Q: A tyrosine on one of the target's helices meets three side chains of a nanobody's CDR3 loop. The target is an archaeal RelE/ParE family toxin from a type II toxin-antitoxin system.

Target: MPYEIIIPEKIQRIIDKKCDNHLKKRLYTKLLKLENAPQSYAKPLRVPLAGIWEIYFEKRWRVLFEINENEKMIIIVGFKHKDEMA

Starting nanobody: QVQLVESGGGLVQAGGSLRLSCAASGRTSSIKAMGWFRQAPGKEREFVAAINWRDGSTYYADSVKGRFTISRDNAKNTVYLQMNSLKPEDTAVYYCAATHLDVEVLFSPSLVRYWGQGTQVTVSS

Predicted starting complex, target first:
Amino acid sequence: MPYEIIIPEKIQRIIDKKCDNHLKKRLYTKLLKLENAPQSYAKPLRVPLAGIWEIYFEKRWRVLFEINENEKMIIIVGFKHKDEMA
Amino acid sequence: QVQLVESGGGLVQAGGSLRLSCAASGRTSSIKAMGWFRQAPGKEREFVAAINWRDGSTYYADSVKGRFTISRDNAKNTVYLQMNSLKPEDTAVYYCAATHLDVEVLFSPSLVRYWGQGTQVTVSS
Repeated sequence: MPYEIIIPEKIQRIIDKKCDNHLKKRLYTKLLKLENAPQSYAKPLRVPLAGIWEIYFEKRWRVLFEINENEKMIIIVGFKHKDEMA
Repeated sequence: QVQLVESGGGLVQAGGSLRLSCAASGRTSSIKAMGWFRQAPGKEREFVAAINWRDGSTYYADSVKGRFTISRDNAKNTVYLQMNSLKPEDTAVYYCAATHLDVEVLFSPSLVRYWGQGTQVTVSS
């Protein structure tokens, strides 16, 4: 069963503010690939962000997410510029 | 995780009207937008209309603006396509589509994850 991406409204507003329509289309394309094999494309973050995964998008952006294996959901918890990462 | 079932297709004379319905089931709470595509024989599937589930914003292909109206019933997880002033060029299989991402996903068939089985609309002259 493939995973399903969930983008909470708070995160969607950040995406809308930071991405034009062209960039959003590329982002959604990348997210759909993530649904098929999330651990093949992402790496886990270390403490203190244990349990959070990331993928790179357009070099400068990071998409942060949690995986709910029981529900087969990928919950997007962040969309950040690389300079916003600690 | 989402199943889509279309109904309402059929044969109609040019100038006539049809109303298509698409009911969603399964994990419907994740749906962000629904819409319609169509595919005529020998052509690629093309965008027809979409509706944003949260704010009700609607989008239409230029070829159907003013003639087709998309609407929703959130309580039933159902979207409708009211097709008026039908032309023979509207003859196609109409597919319901849904996304758990932004409504902009429904502008390109390659980005759509959830499809219905399709319903035939035939407009005779």

What surrounds that tyrosine?

A: Target Y28 forms a hydrophobic patch with I5, I7 and L32, in a site that also offers acidic E4, E9, D16, E35 and E71 and basic K24 and K25. From here on, residues are the binder's unless marked as the target's, and numbering is sequential along each chain, not by an antibody scheme. All structures and binding effects here are predicted, not measured.

Q: What does R27F/V105F do?

A: R27 forms salt bridges with target E4 and E71, and V105 rests on target Y28. The pair is predicted to be very harmful. No reliable pose emerges, so either lost charge or added bulk could be responsible.

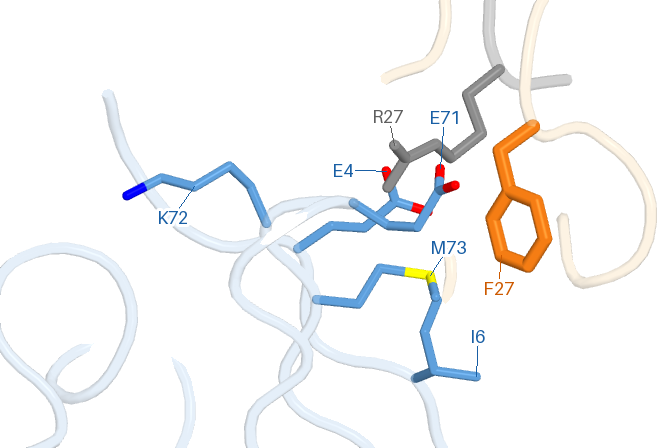
R27F near target E4, E71 and M73, with the old side chain gray, the new one orange and target residues blue. Throughout, dashed lines are the polar contacts of just the one model drawn; some don't hold up in repeat predictions, and the text doesn't count them.

Q: And H100K/R113Y?

A: H100 hydrogen-bonds to target E35, while R113 forms a salt bridge with it. The calculation strongly disfavors this variant and cannot place it confidently. Disturbing both partners of that carboxylate may be the cause.

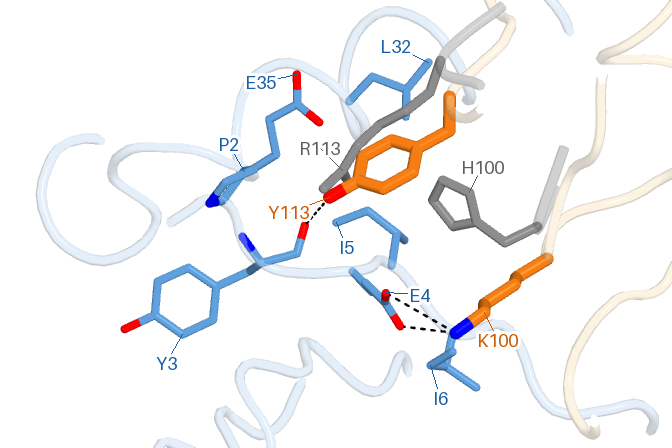
H100K/R113Y near target E4, I5 and E35.

Q: What about H100A alone?

A: Besides its hydrogen bond, H100 lies against target E4 and I5. The variant is predicted to bind more weakly. Its pose is uncertain, but alanine presumably cannot replace the ring's contacts.

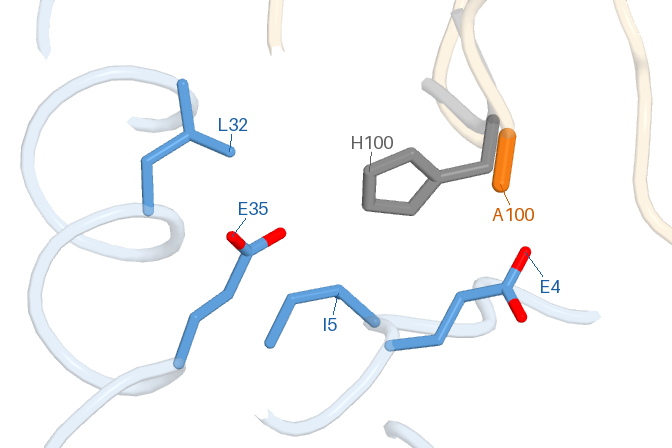
H100A beside target E4, I5 and E35.

Q: And H100A/S108D?

A: The additional mutation replaces a serine that hydrogen-bonds to target K25. The pair is predicted to be helpful and becomes the current lead. A100 touches target E4, while D108 lies against target K25 and forms a salt bridge with it. Since H100A alone is disfavored, the gain points to S108D, perhaps through fuller contact with the lysine.

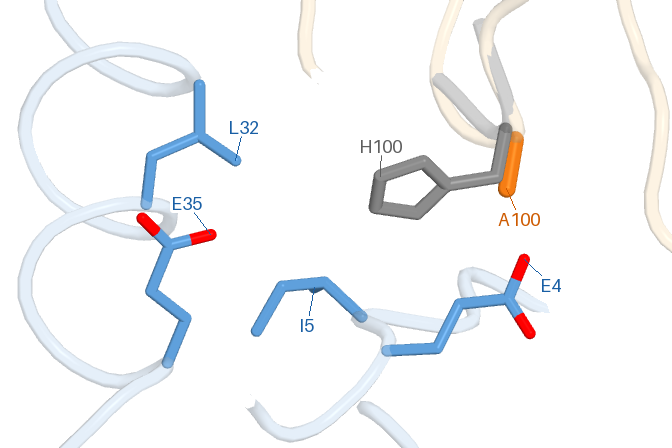
H100A in the double variant, near target E4, I5 and E35.

Q: How does R27L fare on that lead?

A: R27, in CDR1, pairs with target E4 and E71, hydrogen-bonds to the latter's backbone and touches target M73. Leucine is predicted to be very harmful, leaving no dependable pose. This acidic corner probably needs the charge and hydrogen-bond donors that leucine lacks.

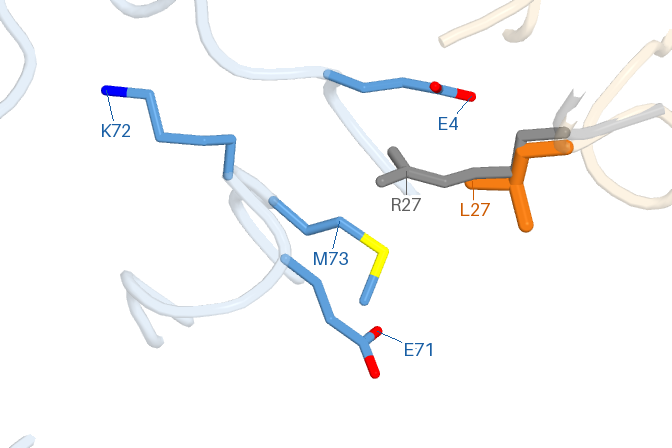
R27L near target E4, E71 and M73.

Q: And R27H/E104G?

A: R27 has those same partners, and E104 touches target N21 and Y28. The variant is predicted to bind far more weakly, and its placement is unresolved. Histidine is shorter than arginine and mostly neutral, and glycine may loosen CDR3; either could matter.

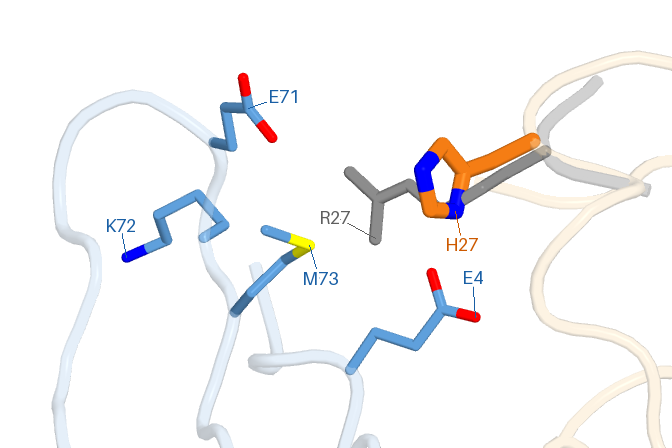
R27H near target E4, E71 and M73.

Q: What happens with R54Y/L101I?

A: R54, in CDR2, pairs with target E9 and D16, while L101 sits among target I5, I7, Y28 and L32. The calculation strongly disfavors the combination. Without a trustworthy pose, lost salt bridges and a poor fit for isoleucine's branching both remain possible.

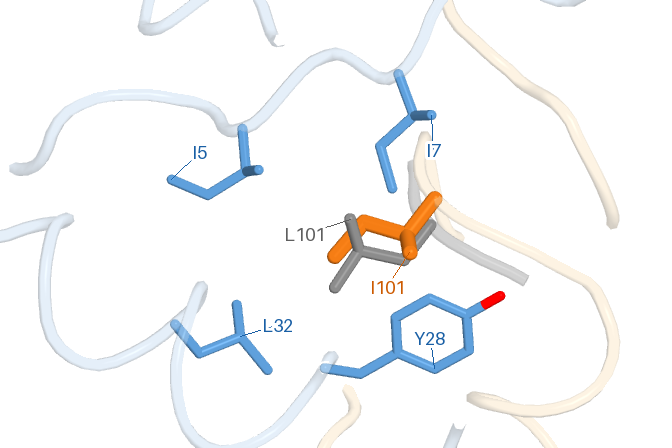
L101I among target I5, I7, Y28 and L32.

Q: What about S30W/Y114H?

A: S30 in CDR1 and Y114 in CDR3 both hydrogen-bond to target E4. This variant is predicted to bind more tightly and becomes the current lead. W30 covers target E4, I6 and M73, and H114 keeps the hydrogen bond while pressing against target E4, though R27 loses its salt bridge there. Burying more nonpolar surface may help, but the credit belongs to the pair.

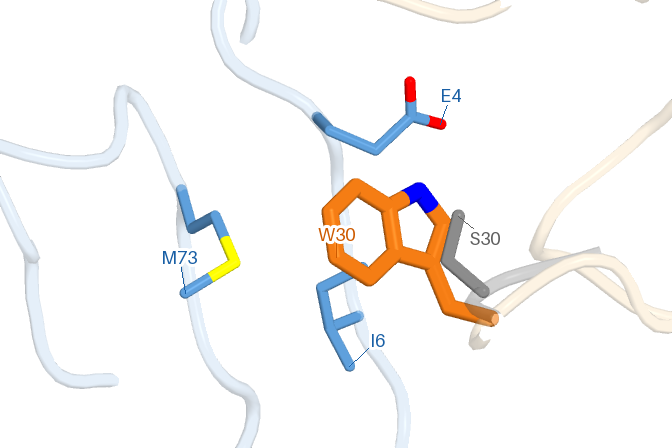
S30W beside target E4, I6 and M73.

Q: And R27K/R113L?

A: R27 now holds target E71 by side chain and backbone, while R113 touches target L32 and pairs with target E35. The mutations are predicted to be very harmful together, with no clear pose. Lysine keeps the charge but not arginine's hydrogen-bond geometry, and leucine keeps neither, so both are suspects.

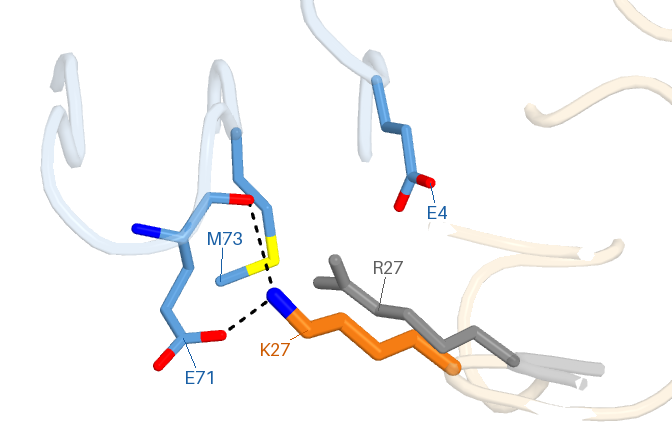
R27K near target E4, E71 and M73.

Q: How about A100R/L111F?

A: A100 touches target E4, and L111 nestles against target K25, T29 and L32. Binding is predicted to be much weaker, and the complex cannot be modelled reliably. Both side chains grow, so crowding is plausible.

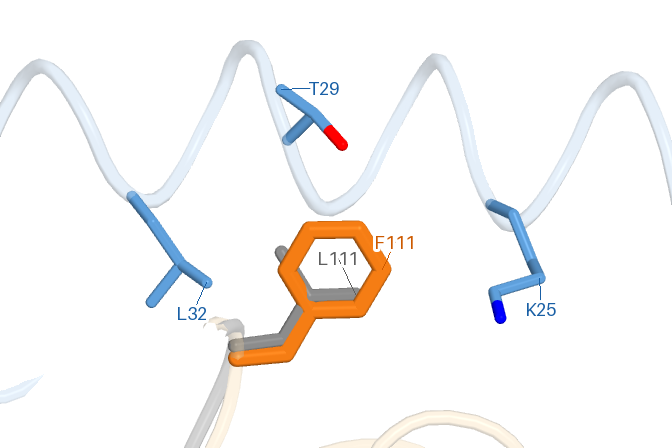
L111F beside target K25, T29 and L32.

Q: What does N52S do?

A: N52, in CDR2, has no lasting contact with the target. The mutation is favored by the calculation and joins the current lead. S52 makes no steady contact either. R54 gains a salt bridge to target D16, while D102 loses its salt bridge to target K24 and hydrogen bond to target Y28. These mixed shifts do not clearly explain the gain.

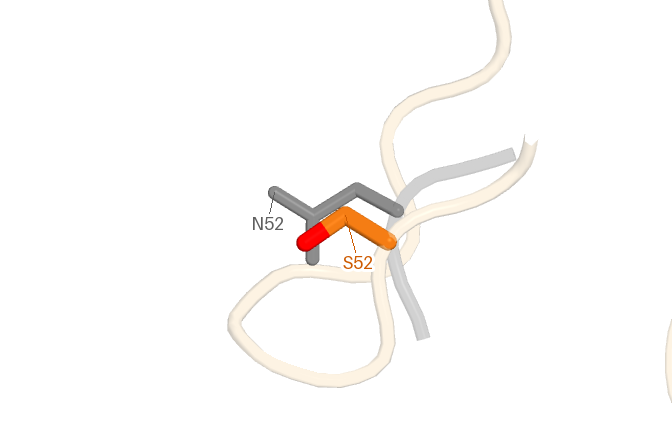
N52S, with no target residue close enough to be drawn.

Q: And E104D?

A: E104 leans on target Y28. Shortening it is predicted to be harmless but no improvement, so the lead stands. D104 only grazes target N21, K24 and Y28, suggesting that glutamate's extra reach contributes little.

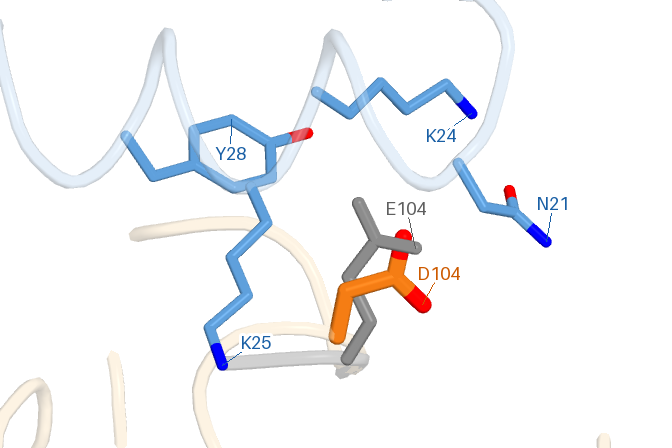
E104D near target N21, K24 and Y28.

Q: What about D108Y?

A: D108 lies against target K25 and pairs with its charge. Predicted binding is about the same, and the lead keeps aspartate. Y108 still rests on the lysine, and R54 and D102 gain contact with target Q12. Packing may matter more than charge here, or the new contacts may offset the lost salt bridge.

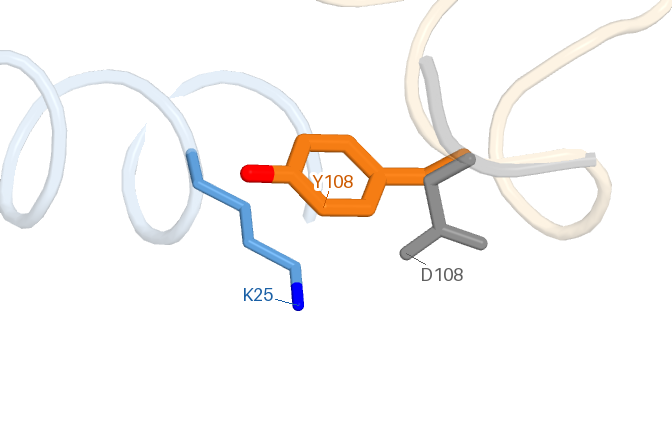
D108Y beside target K25.

Q: And the reversion W30S/H114Y?

A: W30 covers target I6 and M73, and H114 touches and hydrogen-bonds to target E4. Reverting is predicted to be harmful. S30 and Y114 both hydrogen-bond to target E4, and R27 regains its salt bridge there, but these polar contacts apparently do not repay the lost packing.

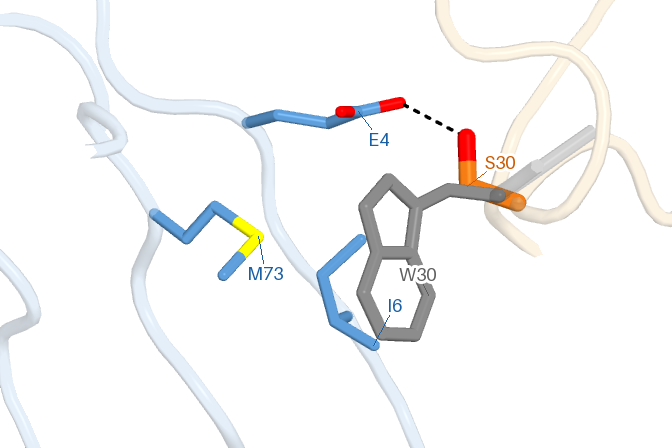
W30S beside target E4, I6 and M73.

Q: How does L101E/R113L fare?

A: L101 occupies the hydrophobic patch around target Y28, and R113 pairs with target E35. The variant is strongly disfavored by the calculation and has no convincing pose. Burying a carboxylate among nonpolar groups is usually costly, though the missing arginine could also contribute.

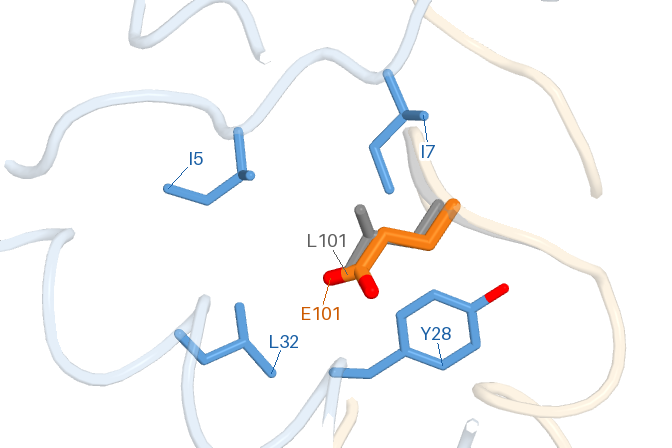
L101E laid onto the earlier design's pose, among target I5, I7, Y28 and L32.

Q: And R54L/L111W?

A: R54 bridges target E9 and D16, and L111 contacts target K25, T29 and L32. This variant is predicted to bind far more weakly. Its contacts cannot be assigned, but leucine cannot form salt bridges, and tryptophan may be too large for that helix face.

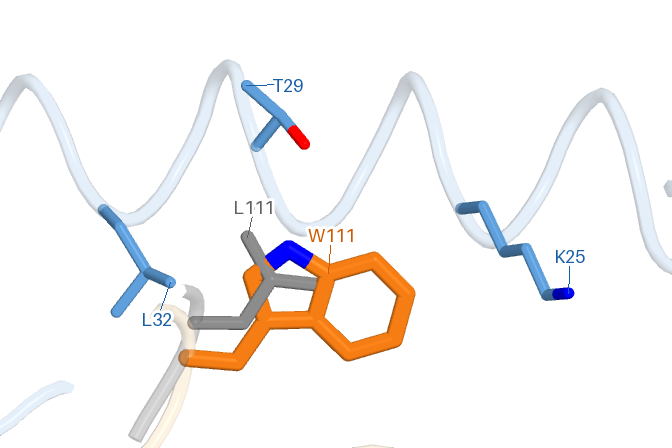
L111W beside target K25, T29 and L32.

Q: What about E104A/L111F?

A: E104 rests on target Y28, and L111 on that same helix face. The pair is predicted to be very harmful. A104 makes no steady contact, F111 keeps leucine's partners, and L101 loses touch with target Y28. Either mutation might unsettle the packing around the tyrosine.

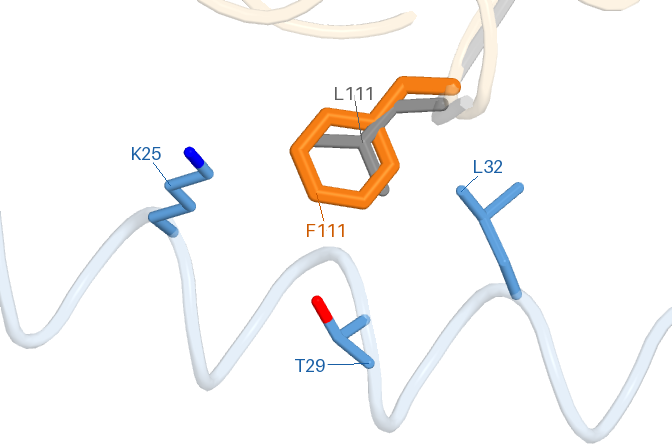
L111F, from E104A/L111F, near target K25, T29 and L32.

Q: Which design comes out best overall?

A: The one carrying S30W/N52S/H100A/S108D/Y114H. It is predicted to bind far more tightly than the start, with moderate confidence in the modelled interface.

Its sequence: QVQLVESGGGLVQAGGSLRLSCAASGRTSWIKAMGWFRQAPGKEREFVAAISWRDGSTYYADSVKGRFTISRDNAKNTVYLQMNSLKPEDTAVYYCAATALDVEVLFDPSLVRHWGQGTQVTVSS

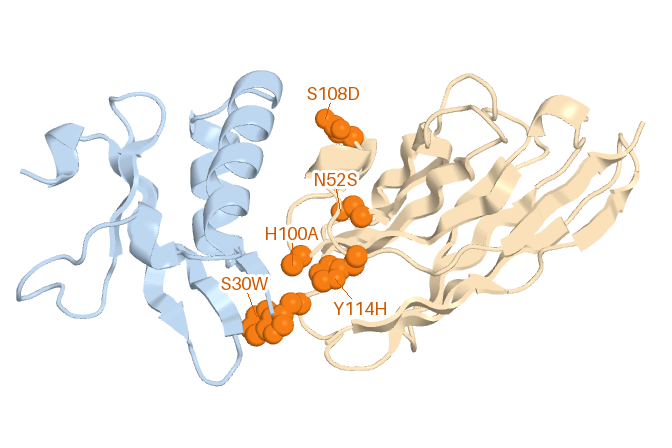
The final complex, with the target pale blue, the binder pale orange and side chains that differ from the start as orange spheres.

Q: So what does this target want from a binder?

A: The predictions favor a hydrophobic center flanked by complementary charges. Leucine at 101 meets target I5, I7, Y28 and L32, and leucine at 111 meets target K25, T29 and L32. Arginines at 27, 54 and 113 pair with target E71, E9 and D16, and E35, respectively.

They also favor a large aromatic at 30 over target I6 and M73, together with histidine at 114 against target E4. With alanine at 100, position 108 does well with a side chain that lies against target K25, either aspartate or tyrosine. Serine is preferred at 52 for unclear reasons, and either acidic residue serves at 104.

The predictions argue against H100A alone, replacing those arginines, altering L101 or putting aromatics at 111. Among the arginines and leucines, only R27 is mutated by itself, so the case for the others rests on paired mutations.